# A Greasy Patch Among Arginines: Fitting a Nanobody to an Anti-Sigma Factor Antagonist

## The site and the starting nanobody

How do you hold on to a surface that is greasy and positively charged at the same time? That is the chemical problem here. The site offers leucines, a valine and an isoleucine, which reward a binder for burying oily side chains. Scattered among them are several arginines, which carry positive charge and can welcome or repel whatever comes near.

The target is an anti-sigma factor antagonist from a Planctomycetaceae bacterium, and the sequence shown may be one domain of it. Proteins of this family help control bacterial transcription by binding anti-sigma factors. The binder is a nanobody, a single antibody domain that reaches its target mostly through three loops, CDR1, CDR2 and CDR3.

Everything reported here, structures and outcomes alike, is what a structure prediction model expects, not something measured, and real binding may differ.

Target sequence: MSNESRITMQNEGDVLILEIQEPRISEGLVIEALSSELEIILQDSKYKKVLLDLHQVELMSSGMLSVLVRLYRELAERNGRFALCGVRPSVQKVFQITRLDQLFRIEPDVIYGISRLNK

Starting nanobody: QVQLVESGGGLVQAGGSLRLSCAASGYTDSTAFIGWFRQAPGKEREGVAAMELFGGKALYADSVKGRFTISRDKGKNTVYLQMDSLKPEDTATYYCAAGTLPALASGYSQWGQGTQVTVSS

Backbone model:
Amino acid sequence: MSNESRITMQNEGDVLILEIQEPRISEGLVIEALSSELEIILQDSKYKKVLLDLHQVELMSSGMLSVLVRLYRELAERNGRFALCGVRPSVQKVFQITRLDQLFRIEPDVIYGISRLNK
Amino acid sequence: QVQLVESGGGLVQAGGSLRLSCAASGYTDSTAFIGWFRQAPGKEREGVAAMELFGGKALYADSVKGRFTISRDKGKNTVYLQMDSLKPEDTATYYCAAGTLPALASGYSQWGQGTQVTVSS
């Protein structure tokens, strides 16, 4: 009995790229599944530059934002850096309403995201 | 259990200043923000400023940017809201809160009892 992964992992140099495969992140079960996968991935403290790619995400509720804040904190605790990229206009509003656009590094795409994390 | 106690409210003329204090104790592992909210009669409670506790980043509502400053005395476990250039529309009960998300009341699970700020014209 295997679980279907909701996150694709890639490395580009020392940047870990996590692509979210869920187009709609609004249900509690989806949010819990993503949170658990991220937690497992980041148990390995060697990951210090993390780029979360949201380009496939069409819808995101505020419940997922708490997961992102925990990820931000986890990276900060290990003296790492965290960035987001590929945020669609339909999702951008939830960052603005919560004012998390004032906290997170948000870049247009993976290329800009990698550049931001390497500065 | 987080305990939050506000102080520093009062009556002030437009253009004046006030400094609110929030004494906080007992942050939980999940506490990420200390925020200031305000609620005027007949209006919904709105977030005006928040401080992300690990890195110290401050976040503000557009309506208070440049006039309000949130800061923290880490040694005393106290968060401040310096309010300058006050306007009558800033009149409200101000609440300190602790939670997981910065701008919306639903992201905060612990609240102080509030302190009144009245700005006269």

Residues are numbered straight along each chain as shown, not by an antibody scheme. In the starting model, the binder's CDR3 lies along the target's L65 and the stretch from I97 to L100. Its CDR2 reaches the target's Y72, A76, E77, R99, Q102 and L103, and F33 in CDR1 meets the target's V69. Each mutant below is compared with the parent sequence, the best design so far.

## CDR3 and its neighbors

We begin with one mutation, L101→F. In the parent sequence, the binder's L101 sits in CDR3 and rests against the target's L65, oil against oil. Phenylalanine is also oily, but larger and flat. The mutant ranks far lower, and the parent sequence stays. The model no longer settles on a placement for the binder, so there are no new contacts to read. Perhaps the extra bulk has no room here.

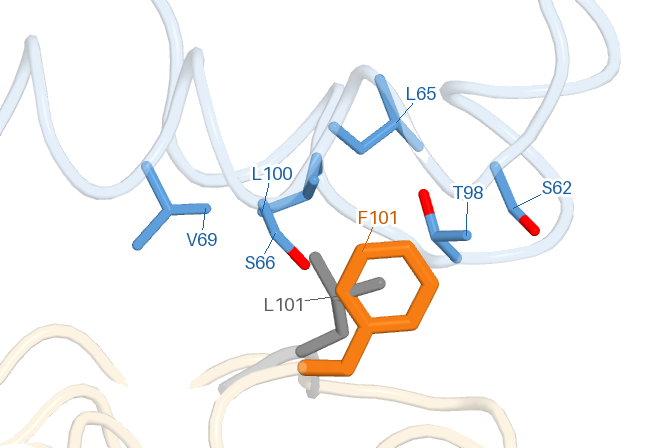
The L101→F mutation, with the old side chain in gray, the new one in orange and target residues including L65, S66 and V69 in blue. Each close-up shows one of several predicted models, with close polar atoms joined by dashes; the discussion ignores those that don't recur across predictions.

The next mutant carries two mutations, A32→Y in CDR1 and A103→Y in CDR3. The binder's A32 only grazes the target's V69, while A103 lies against the target's T98 and R99. Two small residues become two large aromatic ones. This mutant is predicted to bind far worse, and the parent sequence is kept. Again the model finds no dependable docking. Crowding is a plausible cause, but the pair cannot tell us which tyrosine matters more.

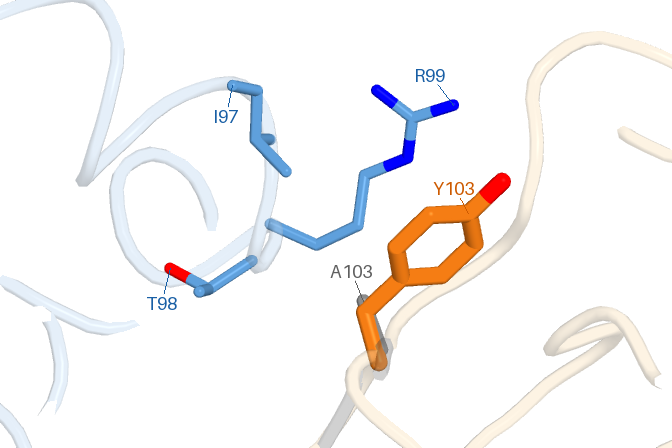
The A103→Y mutation beside the target's I97, T98 and R99.

Now T100→M and L101→S, side by side in CDR3. The binder's T100 makes only light contact with the target's S66 and V69, and L101 is the residue resting on L65. The mutations add an oily side chain at one position and remove one at the next. The result is a large predicted loss, so the parent sequence stands. With no trustworthy pose, the contacts cannot explain it. One likely contributor is serine, which is too small and polar to replace leucine's oily surface.

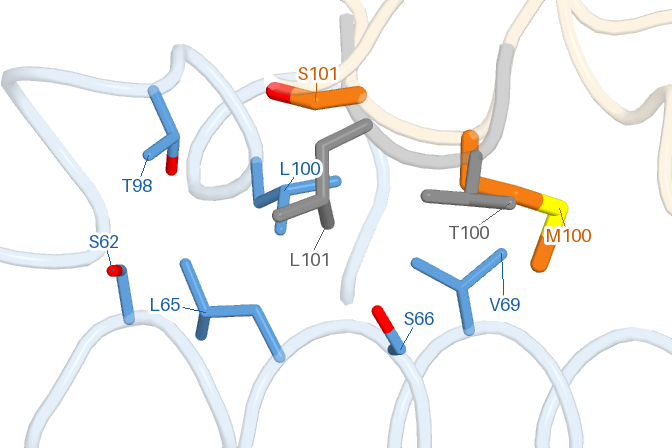
The L101→S and T100→M mutations near the target's L65, S66 and V69.

L101→R comes together with L104→F. The binder's L104, also in CDR3, covers the target's I97 and T98. So one leucine becomes a long, charged side chain and the other a bulky aromatic. Together they are expected to hurt badly, and the parent sequence remains. The predicted placement dissolves once more. A positive charge where an oily contact used to be is a reasonable suspect, though L104→F may share the blame.

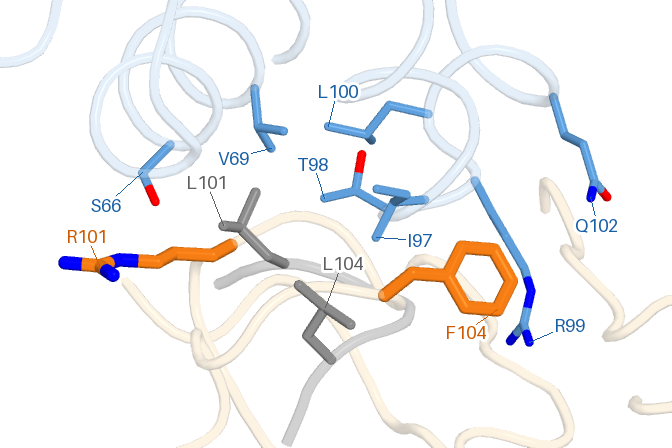
The L101→R and L104→F mutations laid onto the parent's pose, near target residues including S66, V69, I97 and T98.

The next mutant spreads across all three loops: T31→D in CDR1, L59→F in CDR2 and L104→I in CDR3. The binder's T31 brushes the target's R73, L59 lies against R99 and Q102, and L104 covers I97 and T98. An acid near an arginine sounds attractive on paper. Even so, the mutant ranks far worse than the parent sequence, which is retained. The model gives no reliable interface, and three simultaneous changes leave the cause open. The larger ring at position 59 may simply fit poorly.

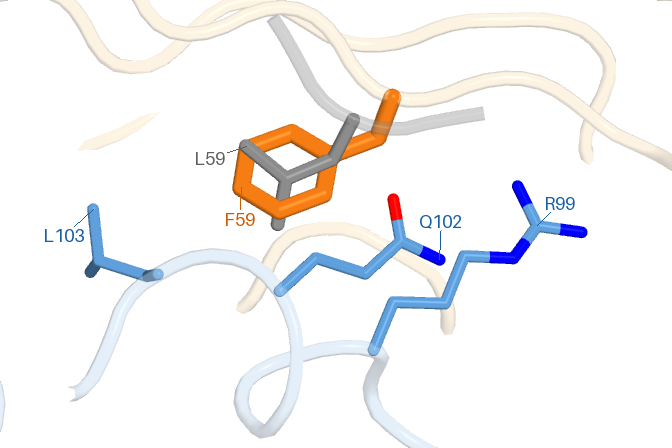
The L59→F mutation beside the target's R99, Q102 and L103.

Three mutations come together again: F33→P, T100→R and L104→P. The binder's F33 holds the target's V69 from CDR1, T100 lightly meets S66 and V69, and L104 covers I97 and T98. The predicted loss is large, and the parent sequence carries on unchanged. No confident arrangement survives. Proline is rigid and restricts the backbone, so two new prolines may well disturb the loops, but nothing here separates them from the arginine.

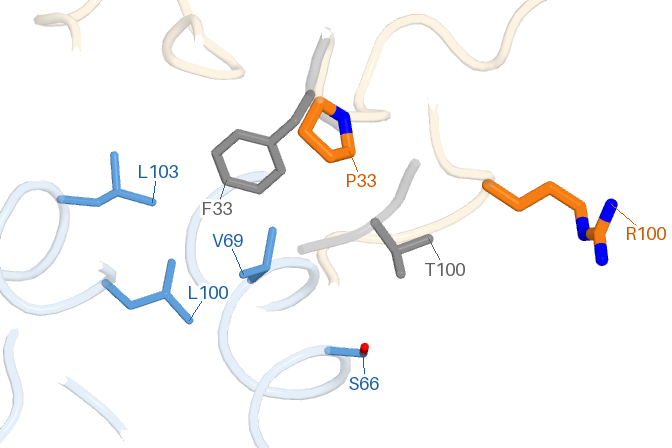
The F33→P and T100→R mutations laid onto the parent's pose, near the target's S66, V69, L100 and L103.

## The CDR2 loop

We move to CDR2 and a single mutation, G55→R. The binder's G55 has no steady contact with the target, so there is little to lose, but arginine brings a positive charge to a surface that already has plenty. The mutant ranks better and becomes the new parent sequence. The binder's R55 now lies against the target's A76, and its side chain hydrogen-bonds to the backbone of G80. Elsewhere, F33 adds contact with L103. R55 also comes near the target's R105, a like charge. The likely reason for the gain is that the new contacts outweigh that repulsion.

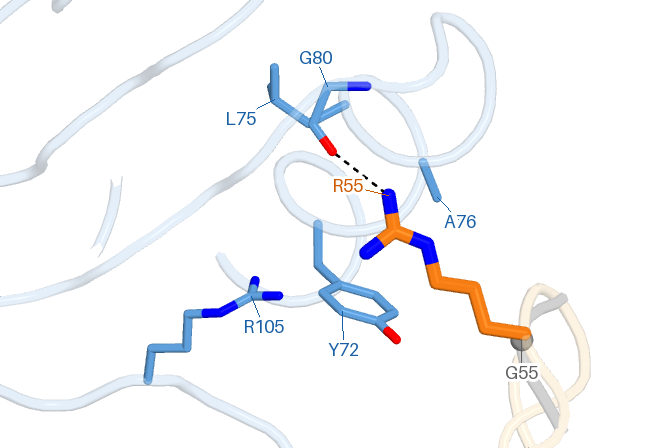
The G55→R mutation near the target's Y72, A76, G80 and R105.

Farther along CDR2, L59→I is tried alone. The binder's L59 still lies against the target's R99 and Q102. Leucine and isoleucine have the same atoms, branched differently, so this is about as gentle as a mutation gets. Yet the mutant is predicted to bind worse, and the parent sequence stays. I59 touches the same two target residues, so the listed contacts do not explain the drop.

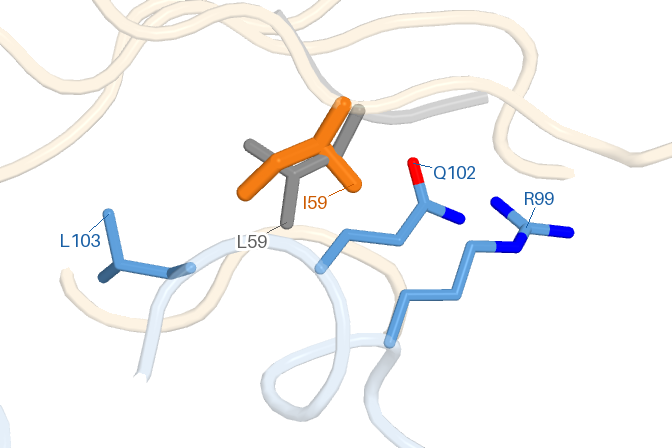
The L59→I mutation beside the target's R99, Q102 and L103.

The same L59→I returns with a partner, K57→T. The binder's K57 lies against the target's L103. Compared with the same parent sequence, this mutant ranks about level, and the parent is not replaced. T57 still meets L103, and I59 still meets R99 and Q102. Because L59→I alone ranks lower, adding K57→T seems to make up the difference in this setting. Removing a positive charge from the neighborhood of so many target arginines may be why.

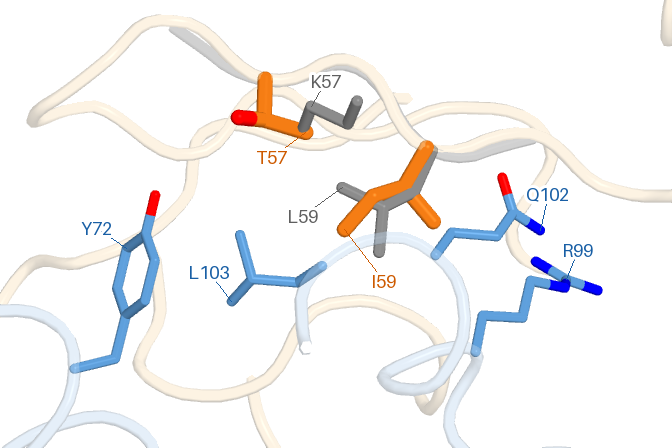
The L59→I and K57→T mutations near the target's Y72, R99, Q102 and L103.

Next, E52→D joins L59→V. The binder's E52 rests against the target's Y72 and L103, and L59 against R99 and Q102. Each mutation trims a side chain while keeping its general character: acid for acid, oil for oil. Still, a large predicted loss follows, and the parent sequence is unchanged. The model cannot place this binder dependably. Valine offers less oily surface than leucine, which may contribute, but the two mutations are not separated here.

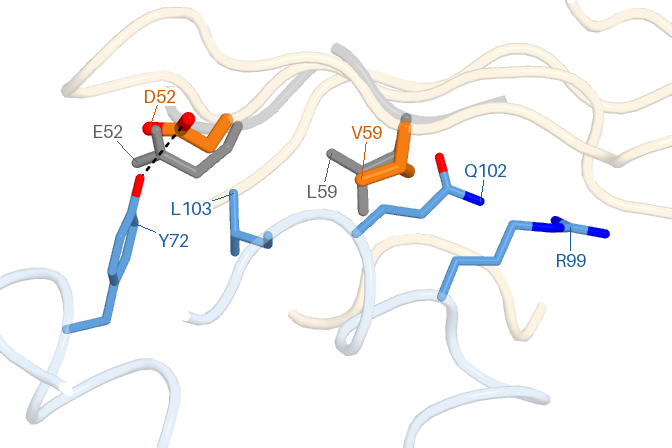
The L59→V and E52→D mutations near the target's Y72, R99, Q102 and L103.

## CDR3 and CDR1 side by side

Back in CDR3, A103→V stands alone. The binder's A103 lies against the target's T98 and R99, and valine is only modestly larger. How much could that matter? The mutant ranks far worse, and the parent sequence holds. The confident pose is gone. With only one mutation involved, the loss does belong to valine at this position, and its extra bulk may be too much for this version of the loop.

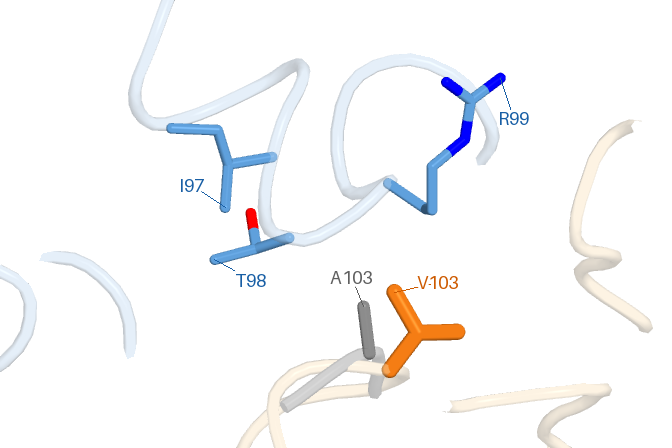
The A103→V mutation beside the target's I97, T98 and R99.

L59→R in CDR2 now pairs with P102→F in CDR3. The binder's L59 meets the target's R99 and Q102, while P102 rests against L100. One mutation brings charge, the other a large ring. Together they are expected to hurt severely, and the parent sequence stays. No stable docking is predicted. An arginine at 59 would face the target's own R99, and like charges repel, though P102→F could be just as harmful.

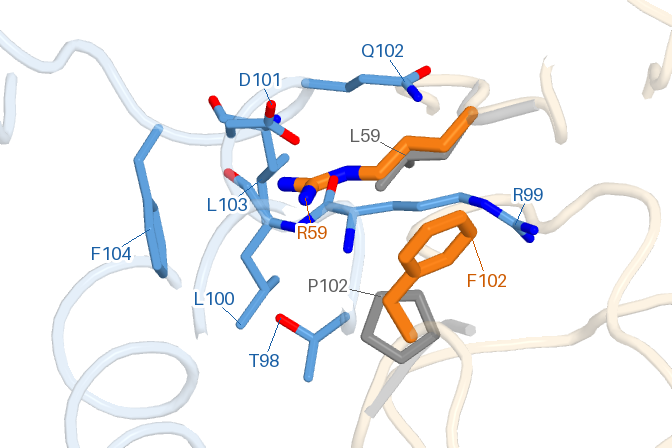
The L59→R and P102→F mutations laid onto the parent's pose, near target residues including R99, L100 and Q102.

Two alanines change next: A32→F in CDR1 and A103→G in CDR3. The binder's A32 makes slight contact with the target's V69 and R73, and A103 sits against T98 and R99. One side chain grows and the other vanishes. The mutant is predicted to bind better and becomes the parent sequence. F32 now lies against the target's V69, R70 and R73, while G103 keeps only light contact with I97, T98 and R99. The broad aromatic contact from F32 is a natural explanation, but the pair was never split, so G103 may deserve part of the credit.

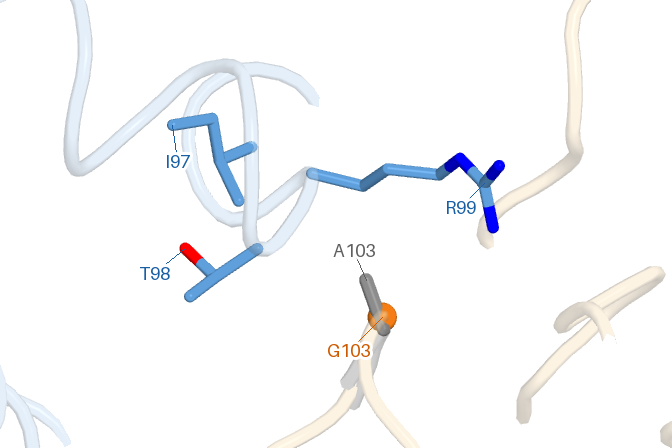
The A103→G mutation near the target's I97, T98 and R99.

The following mutant combines K57→Y with G103→N. The binder's K57 rests on the target's L103, and G103 only skims I97, T98 and R99. Both mutations add size and the ability to hydrogen-bond. The mutant nevertheless ranks far lower, and the parent sequence remains. This time there is a pose to inspect, and it looks busy. Y57 still meets L103, while N103 hydrogen-bonds to the backbone of I97 and to R99, and lies against T98 and R99. L104 gains contact with T98, and F54 loses Y72. The contacts do not explain so large a loss, and they remind us that more contacts need not mean better predicted binding.

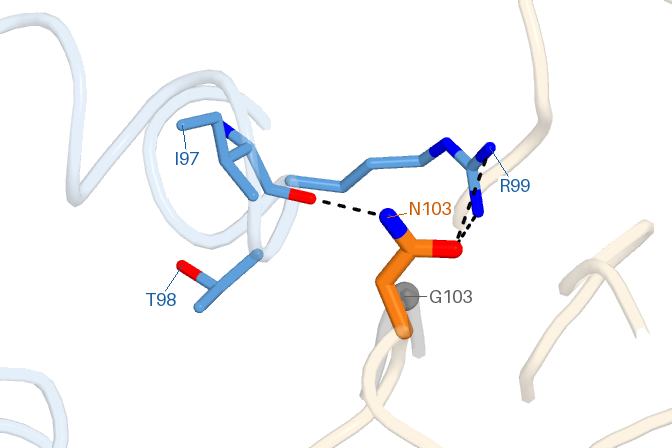
The G103→N mutation beside the target's I97, T98 and R99.

D29→N in CDR1 is joined by L104→N in CDR3. The binder's D29 uses its backbone to hydrogen-bond to the target's R73, and L104 lies against I97. Both positions become asparagine, polar and uncharged. The mutant ranks worse, though not drastically, and the parent sequence is kept. N29 retains the backbone bond. N104 has no steady contact, and the backbone bond from the binder's G47 to the target's R99 disappears. Asparagine is a poor substitute for leucine against an oily residue, which probably accounts for some of the loss.

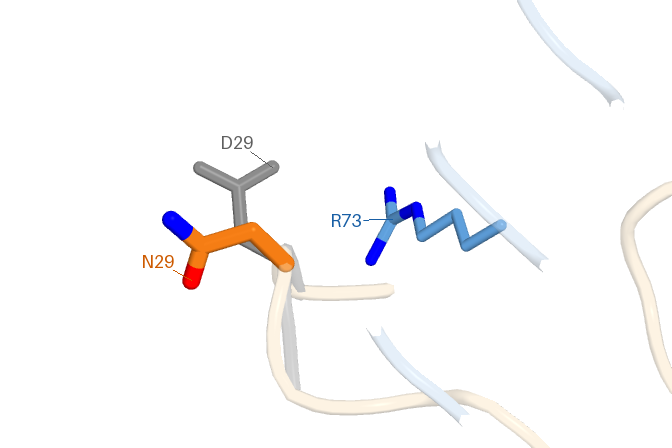
The D29→N mutation near the target's R73.

## CDR2 and CDR3 together

R55→Q and L101→N form the next pair. The binder's R55 lies against the target's A76 and hydrogen-bonds to the backbone of G80, while L101 rests on L65. Glutamine would remove the like charge near R105. The outcome is a large predicted loss, and the parent sequence stays. Q55 keeps A76 but loses the bond to G80. N101 hydrogen-bonds to S66 in place of its contact with L65. Y60 gains a backbone bond to R99 and L104 gains contact with T98, while F54 loses Y72. Trading oily contact for polar contact at position 101 may be costly, but the loss of R55 could also weigh in.

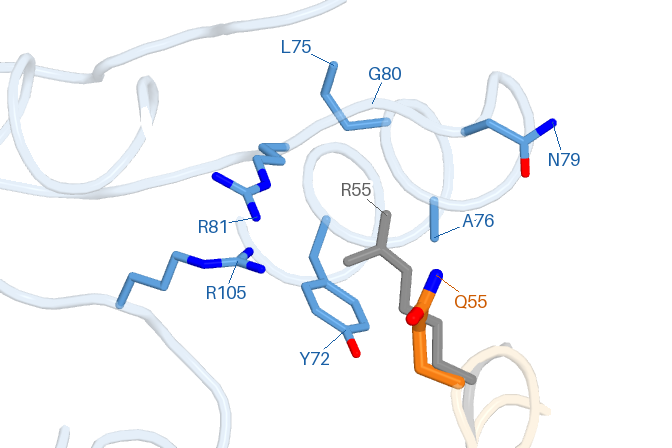
The R55→Q mutation near target residues including Y72, A76, G80 and R105.

Now F54→A in CDR2 and G103→F in CDR3, a large ring removed from one loop and added to another. The binder's F54 lies against the target's Y72 and R73, and G103 lightly meets I97, T98 and R99. The mutant is predicted to bind about as well as the parent sequence, which therefore stays. A54 still touches R73, and F103 lies against T98 and R99. E52 forms a salt bridge with R73, R55 meets Y72, and T100 hydrogen-bonds to S66. Against that, D29 and G47 lose their backbone bonds to R73 and R99, and F33 loses L103. Gains and losses may roughly cancel.

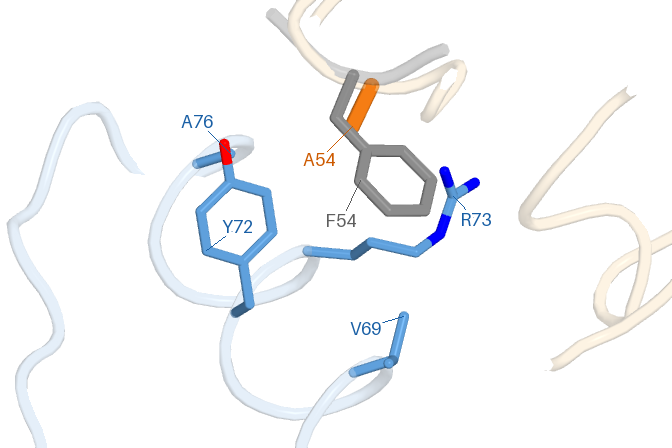
The F54→A mutation near the target's V69, Y72, R73 and A76.

Three familiar mutations now meet in CDR2: E52→D, K57→T and L59→I. The binder's E52 hydrogen-bonds to the target's Y72 and rests against Y72 and L103. K57 lies on L103, and L59 touches R99, Q102 and L103. Taken together, they bring a predicted gain, and this mutant becomes the parent sequence. D52 and I59 keep all those contacts. T57 stays on L103 and adds a hydrogen bond to Y72. Elsewhere, R55 reaches Y72 and is no longer close to R105, and G103 forms a backbone-to-backbone hydrogen bond with T98. The new bond from T57 is a likely contributor, but the three mutations share the credit.

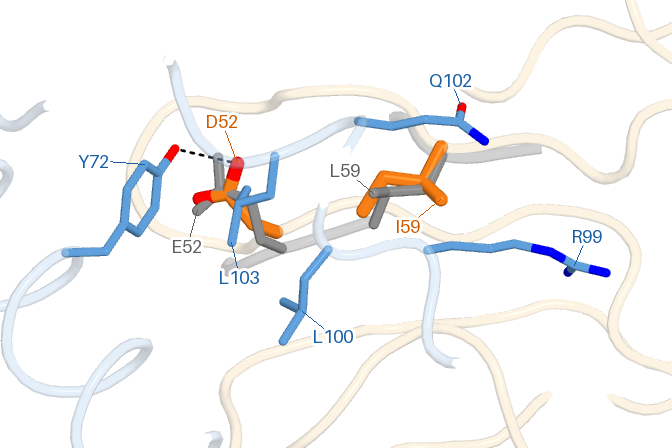
The L59→I and E52→D mutations near the target's Y72, R99, Q102 and L103.

Another triple spans the loops: D29→E, D52→N and L104→E. The binder's D29 makes its backbone bond to the target's R73, D52 hydrogen-bonds to Y72 and rests against Y72 and L103, and L104 lies against I97. The mutant ranks far worse, and the parent sequence is retained. The model offers no dependable interface. A charged glutamate in place of an oily leucine is a likely problem, though the other two mutations cannot be cleared.

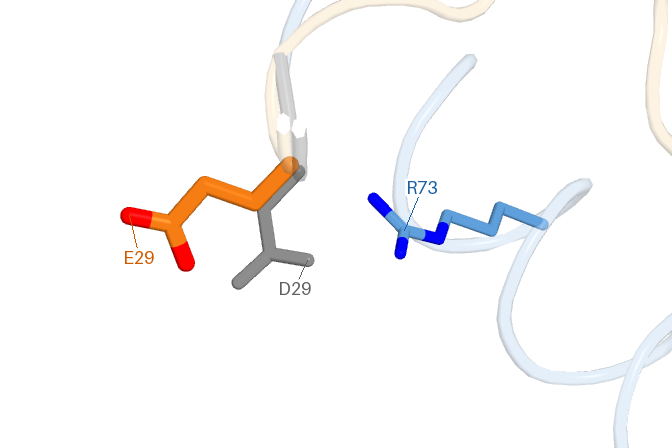
The D29→E mutation laid onto the parent's pose, near the target's R73.

That was the last mutant, so the best design overall is the one carrying D52, T57 and I59 along with the earlier F32, R55 and G103. It ranks far better than the starting nanobody, and the model places it with confidence.

Final design: QVQLVESGGGLVQAGGSLRLSCAASGYTDSTFFIGWFRQAPGKEREGVAAMDLFRGTAIYADSVKGRFTISRDKGKNTVYLQMDSLKPEDTATYYCAAGTLPGLASGYSQWGQGTQVTVSS

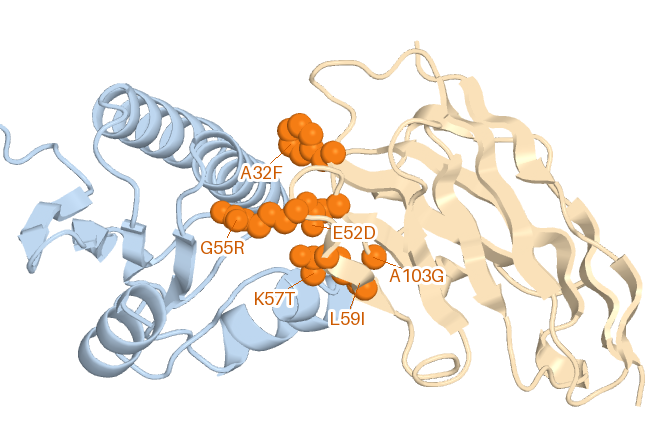
The whole final complex, with the target in pale blue, the binder in pale orange and the side chains that differ from the start as orange spheres.

## What this target wants from a binder

The predictions favor an oily CDR3. Position 101 wants leucine against the target's L65: phenylalanine alone ranks far worse, and serine, arginine and asparagine all fail in company. Leucine at 104, against I97, also looks worth keeping, since none of the mutants that replace it ranks better, though it never changes alone. Proline at 102 meets L100, and its one replacement came with another mutation.

Position 103 asks for caution. Glycine is in the final design and valine alone hurts badly, yet phenylalanine holds level when F54→A comes with it. Small is the safer choice, not a strict rule.

In CDR1, aromatic residues suit the site: F33 against V69 and L103, and F32 against V69 and its neighboring arginines. The support for F32 is shared with G103.

In CDR2, arginine at 55 has the clearest support, reaching A76 and the backbone of G80. Position 52 suits a short acid that can bond to Y72, and 57 suits a small polar threonine. Position 59 wants a medium-sized oily residue, and isoleucine does best alongside T57. F54 may be less essential, since alanine is tolerated in the one pair that tests it.

The binder's backbone also helps, through D29, G47 and Y60, so the loops need to keep their shape. What the predictions advise against is polar or charged residues where CDR3 meets oily ones, and added bulk at 101. An extra positive charge facing R99 is also a risk, though R55 shows that a well-placed arginine can still be expected to help.